# Editing an antibody against a DUF3489 protein

The target is a DUF3489 domain-containing protein from Sphingomonadales: MTQDTPSKRRPRRMAREPQPEGAVAAPAKEPSHLDQLQDLLSRQGGATIADMVAATGWQQHSVRGAMAGALKKKRGLVITSDKIDGLRRYRASLPS

The starting binder is an antibody Fv: VH: EVKLEESGGGLVQPGGSMKLSCAASGFYELIDEVDWVRQSPEKGLEWVAEIDLNSPDGAIHYAESVKGRFTVSRDDSKSSVYLQMNSLRAEDTGIYYCSGNDGEYWGQGTLVTVSA VL: QVVLTQSPGIMSASPGEKVTITCSASSSVSYMYWFQQKPGTSPKLWIYSTSYLASGVPARFRGSGSGTSYSLTISRMEAEDAATYYCQQLGGYPYTFGGGTKLEIK

Co-folded model of the target and the binder:
């Protein structure tokens, strides 16, 4: 049985364990799902919806919403796409 | 959220013309392409045409059975895509759907009946 | 054009039974899409890119296959799964659909 149904036992996006209160230096920051999407979209060849779903564990509509909202409108990315061999590939860049 | 709604269907005689509309409500910018798909008891689901809304060249493709008779167009100010159908034939009878992003969105369909 | 042949055309399954619906392509395709349709409603995307479940699709559904042979599997049939299922290829124009498999509950 896959984990695509809602479940309270293990959230789809993993909650981080609380880290102990540390010394002056904080641990290295882990990438957010938005950072992961931006990285995928910036690589050679871009990303399909399936790629982004696999990387984040989000549903299709959440991935599309993130591209239209957080990535495009808040981060200022230019997102383009084209359809090759039946698959649409999305790519992101910063305006220049 | 995106919702699609078809309109413009009805009864038409062979050789006649009809224009269907596909109106998007919600975030039209989330739609990368729109396909027209029709359904009849005799032929099942049949792809009719596609317009790529995100390509600079606005690529439009047609099924061979409708090429030269049907024309797809868009009006972004109305968040709408259209299917102009000319020289209609009995075999064009069916429920016409507009579908977005490879079937992620579907309208409710509009019935087109081509009959004398 | 690529012809998609679904098998079986009609089948019945009791609650809890495993269901397998096949889609055979006349030439190789890279991916398969599946749609569910209930009477009086529009098709709904069910499985995209061969094996990914669309939003809201129960985990009991699985898509698989490659080349000319693809399938949709339900691990345990439920009454709400009774519907007609269509496969579709998007590998090249014209896009084509299978003829459908009507799945009924016993």
């Amino acid at each position: 049985m896959t984990q695509d149904t809602p479940s309270k036992r293990r959230p789809r996006r993993m909650a981080r364990e609380p880290q102990p209160e540390g010394a002056v230096a904080a641990p290295a920051k882990e990438p957010s799902h938005l950072d992961q999407l931006q990285d995928l979209l910036s690589r050679q060849g871009g990303a399909t919806i399936a790629d982004m779903v696999a990387a984040t564990g989000w549903q299709q509509h959440s991935v599309r919403g993130a591209m239209a909202g957080a990535l495009k409108k808040k981060r200022g990315l230019v997102i383009t796409s084209d359809k090759i061999d039946g698959l649409r590939r999305y790519r992101a860049s910063l305006p220049s | 959220e995106v919702k699609l709604e078809e309109s413009g269907g009805g009864l038409v005689q062979p050789g006649g013309s009809m224009k269907l509309s596909c109106a998007a409500s919600g975030f039209y910018e989330l739609i990368d392409e729109v396909d027209w798909v029709r359904q009849s008891p005799e032929k099942g689901l049949e792809w009719v045409a596609e317009i790529d809304l995100n390509s600079p060249d606005g690529a439009i493709h047609y099924a061979e059975s409708v090429k030269g008779r049907f024309t797809v167009s868009r009006d972004d100010s109305k968040s709408s895509v259209y299917l102009q159908m000319n020289s209609l034939r009995a075999e064009d009878t069916g429920i016409y759907y507009c579908s977005g992003n490879d079937g992620e969105y579907w309208g409710q369909g509009t019935l087109v009946t081509v009959s004398a | 054009q690529v012809v998609l042949t679904q098998s079986p055309g009609i089948m019945s399954a009791s609650p809890g039974e495993k269901v397998t619906i096949t889609c055979s392509a006349s030439s190789s395709v890279s991916y398969m899409y599946w749609f569910q349709q209930k009477p009086g409603t529009s098709p709904k995307l069910w499985i995209y890119s061969t094996s990914y479940l669309a939003s809201g699709v129960p985990a009991r559904f699985r898509g698989s296959g490659s080349g000319t042979s693809y399938s949709l599997t339900i691990s345990r049939m439920e009454a709400e799964d009774a519907a007609t299922y269509y496969c579709q290829q998007l590998g090249g124009y014209p896009y084509t659909f299978g003829g459908g498999t009507k799945l009924e509950i016993k």

The site spans two surfaces of the target. Its helices present Ala50, Gln60, His61 and Arg64, while two strands and their connecting loop present Lys83, Gly86, Leu87, Arg88 and Tyr90. Acidic VH side chains face the positively charged lysine and arginines, and VL reaches both the helices and the loop.

Binder residues are labelled VH or VL, unlabelled residues belong to the target, and numbering is sequential along each chain. All structures and outcomes here are computational predictions, not measurements.

## 1. VH N101P

VH Asn101, in CDR-H3, rests against Arg64. Changing it to proline is expected to hurt, so the starting design remains the running best. Proline still meets Arg64, so the cost may lie in its constrained backbone.

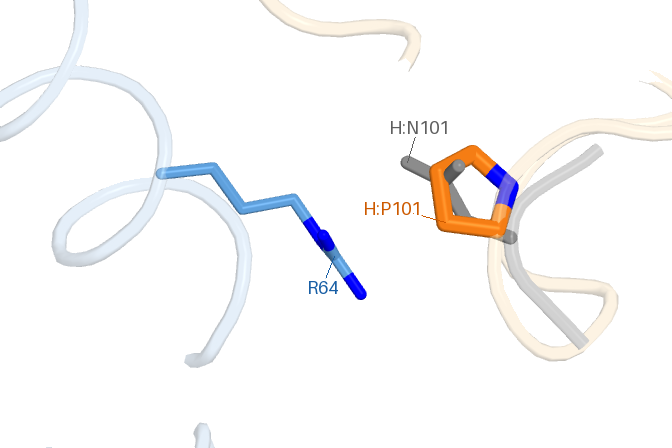
VH N101P beside Arg64, with the old side chain in gray, the new one in orange and the target in blue. In every panel, a dashed line is a polar contact in that particular model; the text follows the consensus of the predictions, so the two can differ.

## 2. VH L30R and VL Y52N

VH Leu30 lies against Arg64, and VL Tyr52 against Ala50. The pair makes little predicted difference and is dropped. The arginine adds contact with Gly65 while the asparagine only grazes Ala50, so a gain and a loss may cancel.

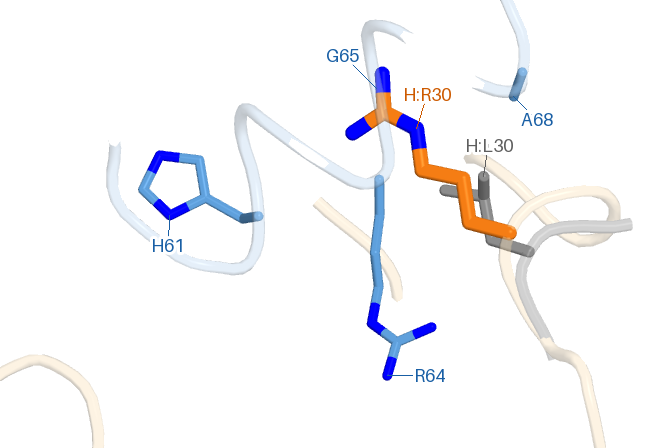
VH L30R with His61, Arg64, Gly65 and Ala68.

## 3. VH D52A and VL Y52D

VH Asp52 forms a salt bridge with Arg88, and VL Tyr52 contacts Ala50. Replacing both leaves the prediction about level, and neither edit stays. The bridge and most of that Ala50 contact disappear, perhaps offset by new contacts elsewhere, including a hydrogen bond from VL Tyr33 to the Gly86 backbone.

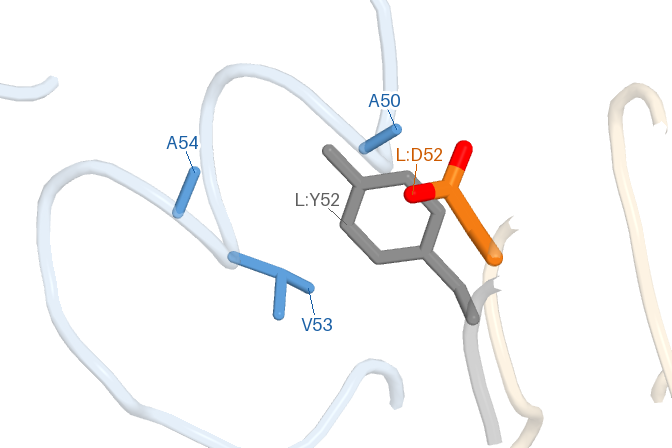
VL Y52D with Ala50, Val53 and Ala54.

## 4. VH E33D

VH Glu33, in CDR-H1, leans on Lys83 and forms salt bridges with it and Arg88. Shortening it to aspartate is expected to help, giving a new running best. Both bridges survive, and the shorter acid may hold them with less flexibility in this setting.

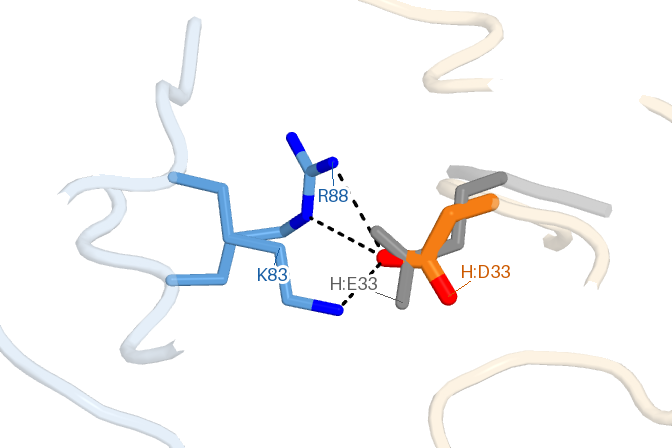
VH E33D with Lys83 and Arg88.

## 5. VL G91D

VL Gly91, in CDR-L3, just brushes Asp85. Aspartate here is expected to hurt badly and is discarded. It makes only glancing contact with Asp85 and Gly86. Repulsion between the two acids is a plausible cause, as is losing glycine's backbone freedom.

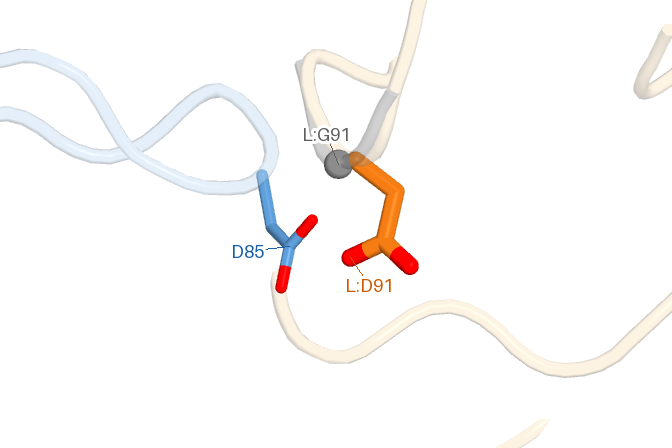
VL G91D near Asp85, with the old binder laid onto the new pose.

## 6. VH D33E and VL S55I

VH Asp33 bridges Lys83 and Arg88, while VL Ser55 hydrogen-bonds to Gln59 and His61. Together these edits are expected to hurt substantially, and both are dropped. Glutamate keeps the bridges, and isoleucine touches Gln59 and His61 without hydrogen bonds. This step cannot separate their effects.

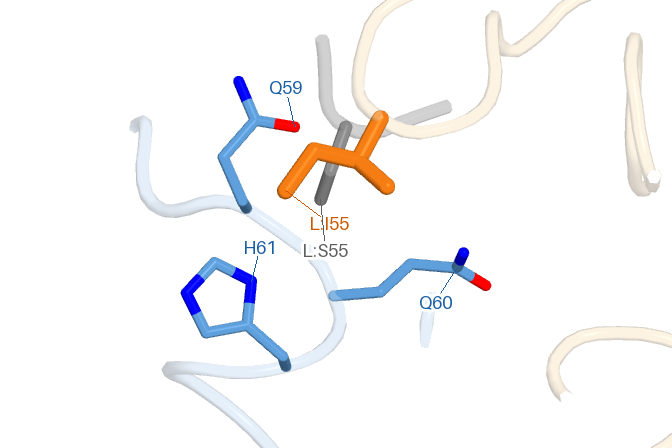
VL S55I with Gln59, Gln60 and His61.

## 7. VL Y48W

VL Tyr48, a framework residue, sits against Ala50 and Gln60. Tryptophan is expected to help and joins the running best. Its larger ring also reaches Ile49 and Val53. Covering this hydrophobic patch probably outweighs the hydrogen bonds lost from VH Glu104 to Gln60 and from VL Ser55 to His61.

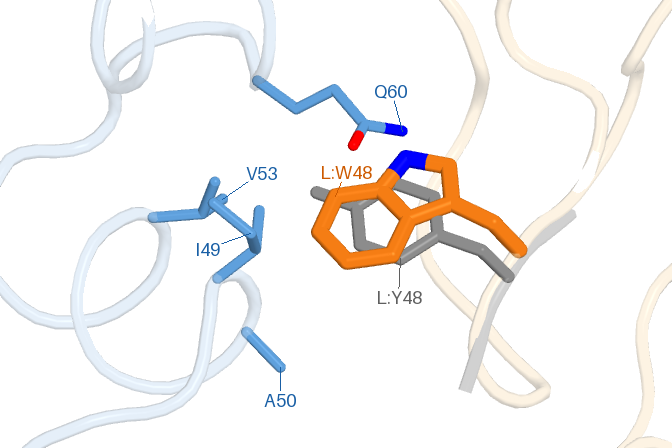
VL Y48W with Ile49, Ala50, Val53 and Gln60.

## 8. VH E104D and VL Y52A

VH Glu104 contacts Gln60 and pairs with Arg64, and VL Tyr52 now covers Ala50 and Val53. Shrinking both is expected to hurt, so the running best stands. Aspartate loses the salt bridge, apparently for lack of reach, and alanine makes no lasting contact. Either loss could be responsible.

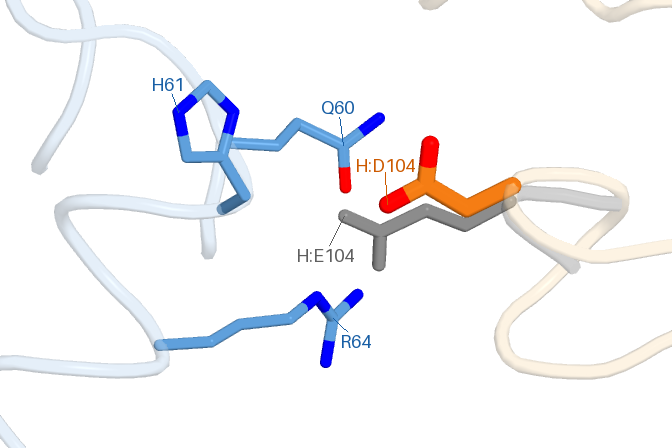
VH E104D with Gln60, His61 and Arg64.

## 9. VL W48E

VL Trp48 lies across Ile49, Ala50, Val53 and Gln60. Glutamate is expected to hurt severely, and tryptophan stays. The variant cannot be placed reliably on the target, so its contacts are uncertain, but a charge probably suits this largely nonpolar patch poorly.

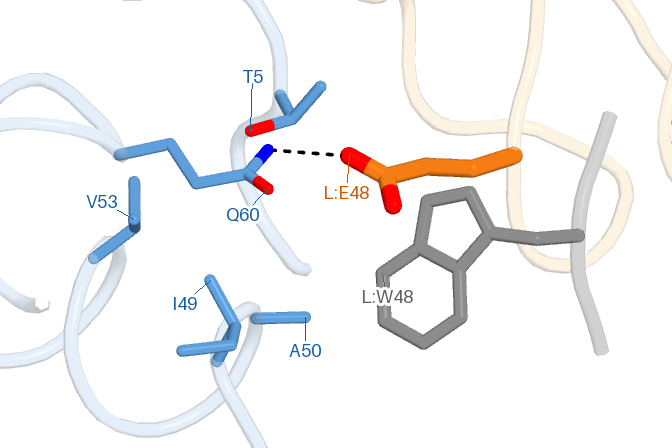
VL W48E with Thr5, Ile49, Ala50, Val53 and Gln60.

## 10. VH D57S and VL Y31R

VH Asp57 has no consistent target contact, while VL Tyr31, in CDR-L1, hydrogen-bonds to the Gly86 backbone. The pair is expected to help, and both edits carry forward. Serine also stays off the target, but arginine bonds to the backbones of Asp85 and Gly86 and rests on Leu87. Its multiple hydrogen-bond donors may suit this loop, though neither edit is tested alone.

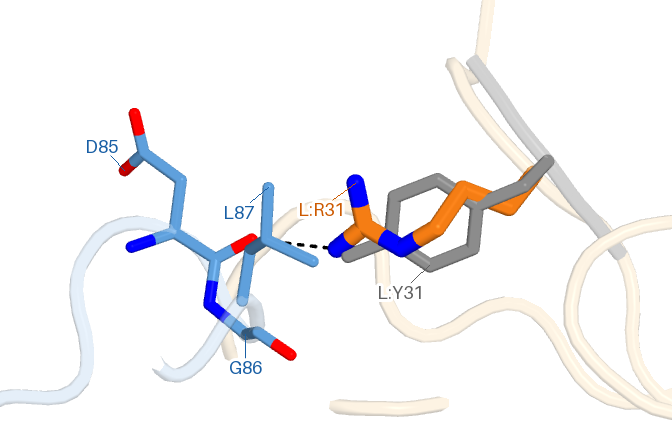
VL Y31R with Asp85, Gly86 and Leu87.

## 11. VH D33T and VL Y52N

VH Asp33 pairs with Lys83 and Arg88, and VL Tyr52 touches Ala50 and Val53. This combination is expected to hurt greatly and is set aside. Threonine gives up both salt bridges, and asparagine loses hold of the helix. Since VL Y52N is tolerated in step 2, the missing charge is the likelier cause, though the surrounding design differs.

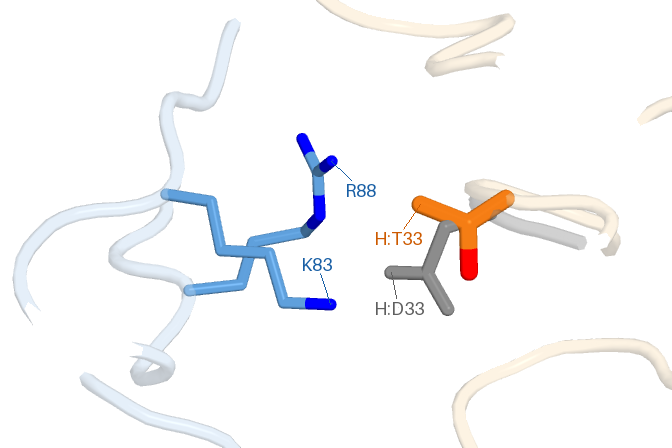
VH D33T with Lys83 and Arg88.

## 12. VH D33E

VH Asp33, still bridging Lys83 and Arg88, now returns to glutamate on its own. No clear change is expected, so aspartate stays. The contacts are the same, and the advantage seen in step 4 seems to depend on the rest of the design.

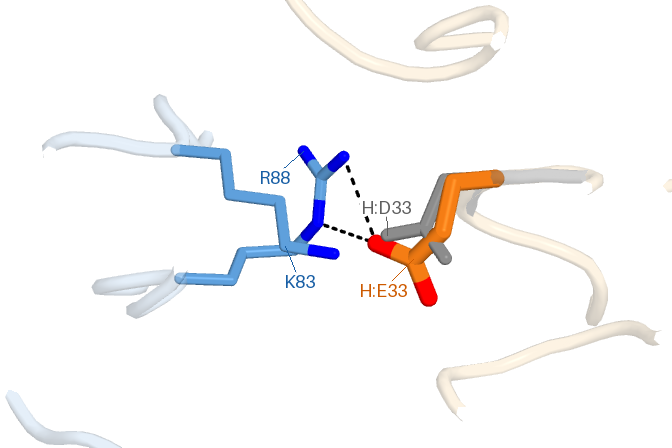
VH D33E with Lys83 and Arg88.

## 13. VH D32E and VL W48Y

VH Asp32 pairs with Arg64 and hydrogen-bonds to Arg88 and Tyr90, while VL Trp48 covers the helical patch. Changing both is expected to hurt, and neither edit is kept. Glutamate retains its partners and adds a salt bridge to Arg88, but tyrosine touches only Gln60. Lost hydrophobic contact is the likelier explanation, in line with step 7.

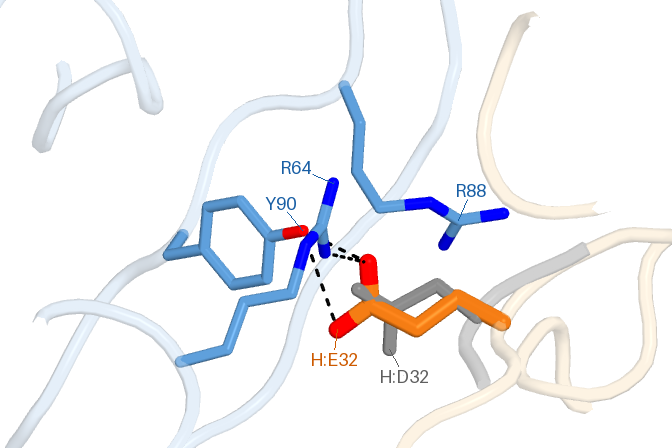
VH D32E with Arg64, Arg88 and Tyr90.

## 14. VL S55L

VL Ser55, in CDR-L2, touches Gln59 and shares a backbone hydrogen bond with it. Leucine is expected to be neutral and is not adopted. It trades that bond for contact with His61, perhaps an even exchange.

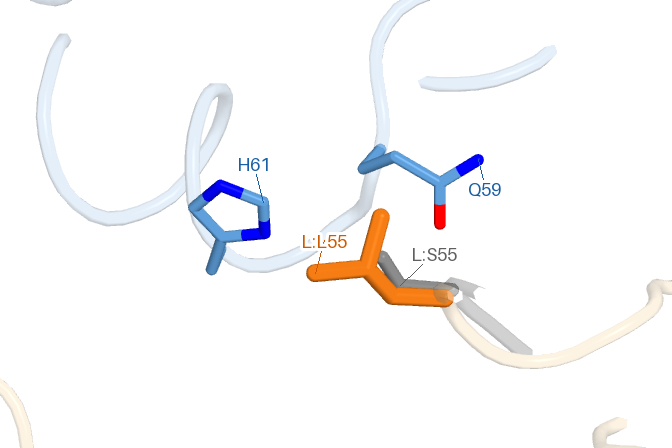
VL S55L with Gln59 and His61.

## 15. VL Y95F

VL Tyr95 hydrogen-bonds to Lys83 and lies against Gly86. Removing its hydroxyl has little predicted effect, so tyrosine remains. Phenylalanine keeps the Gly86 contact, and the lost bond may matter little because three VH acids already engage Lys83.

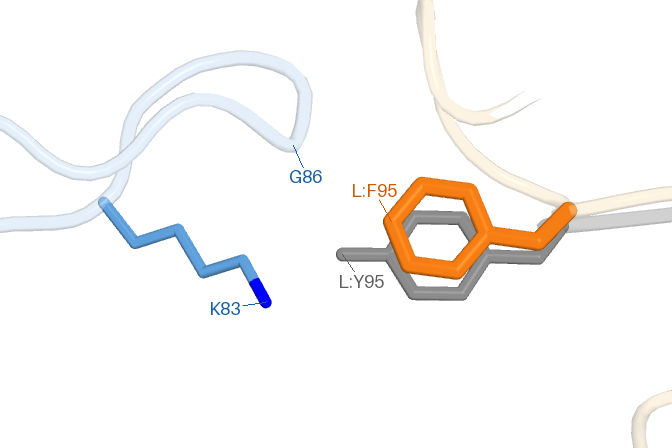
VL Y95F with Lys83 and Gly86.

## 16. VH N54Q

VH Asn54, in CDR-H2, skims Ser81 and Arg88. Glutamine is expected neither to help nor to hurt, and the running best is unchanged. The longer side chain settles against Arg88, but that contact seems to add little.

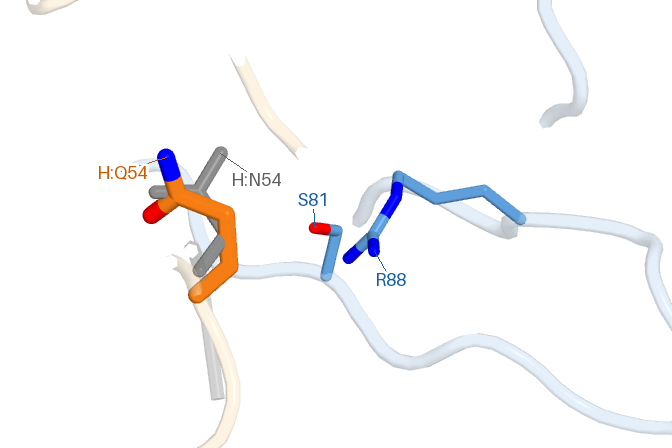
VH N54Q with Ser81 and Arg88.

## The overall best design

The best design comes from step 10 and carries VH E33D, VH D57S, VL Y31R and VL Y48W. It is predicted to be far better than the start, with a confidently modelled interface.

Its sequence is: VH: EVKLEESGGGLVQPGGSMKLSCAASGFYELIDDVDWVRQSPEKGLEWVAEIDLNSPSGAIHYAESVKGRFTVSRDDSKSSVYLQMNSLRAEDTGIYYCSGNDGEYWGQGTLVTVSA VL: QVVLTQSPGIMSASPGEKVTITCSASSSVSRMYWFQQKPGTSPKLWIWSTSYLASGVPARFRGSGSGTSYSLTISRMEAEDAATYYCQQLGGYPYTFGGGTKLEIK

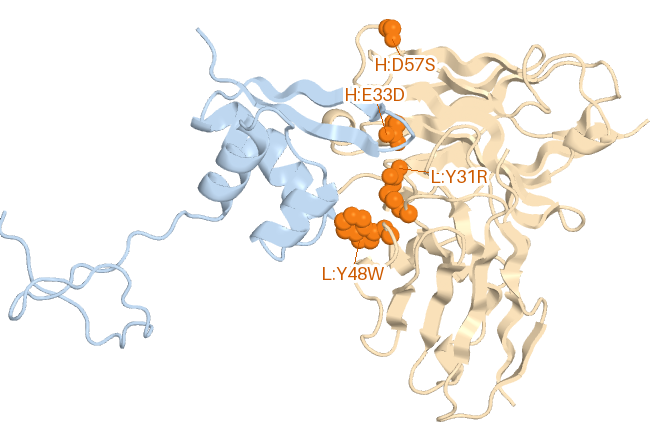
The final complex, with the target in pale blue, the binder in pale orange and side chains that differ from the start as orange spheres.

## What this target wants from a binder

The predictions favor acids around the target's positive charges. VH Asp32 and VH Glu104 meet Arg64, while VH Asp33, VH Glu50 and VH Asp102 meet Lys83. VH Asp33 also reaches Arg88, and aspartate there does as well as glutamate or better, depending on context.

On the helices, they favor a large aromatic at VL position 48, with tryptophan covering Ile49, Ala50 and Val53 alongside VL Tyr52. At the loop, the best design offers hydrogen-bond donors to the backbone through VL Arg31, although that gain comes paired with VH D57S.

The predictions argue against an acid at VL position 48 or at VL position 91, near Asp85. Less certainly, since these edits come in pairs, they discourage removing the charge of VH Asp33, shortening VH Glu104 or placing isoleucine at VL position 55. Leucine at VL position 55, phenylalanine at VL position 95 and glutamine at VH position 54 appear tolerated but bring no expected gain.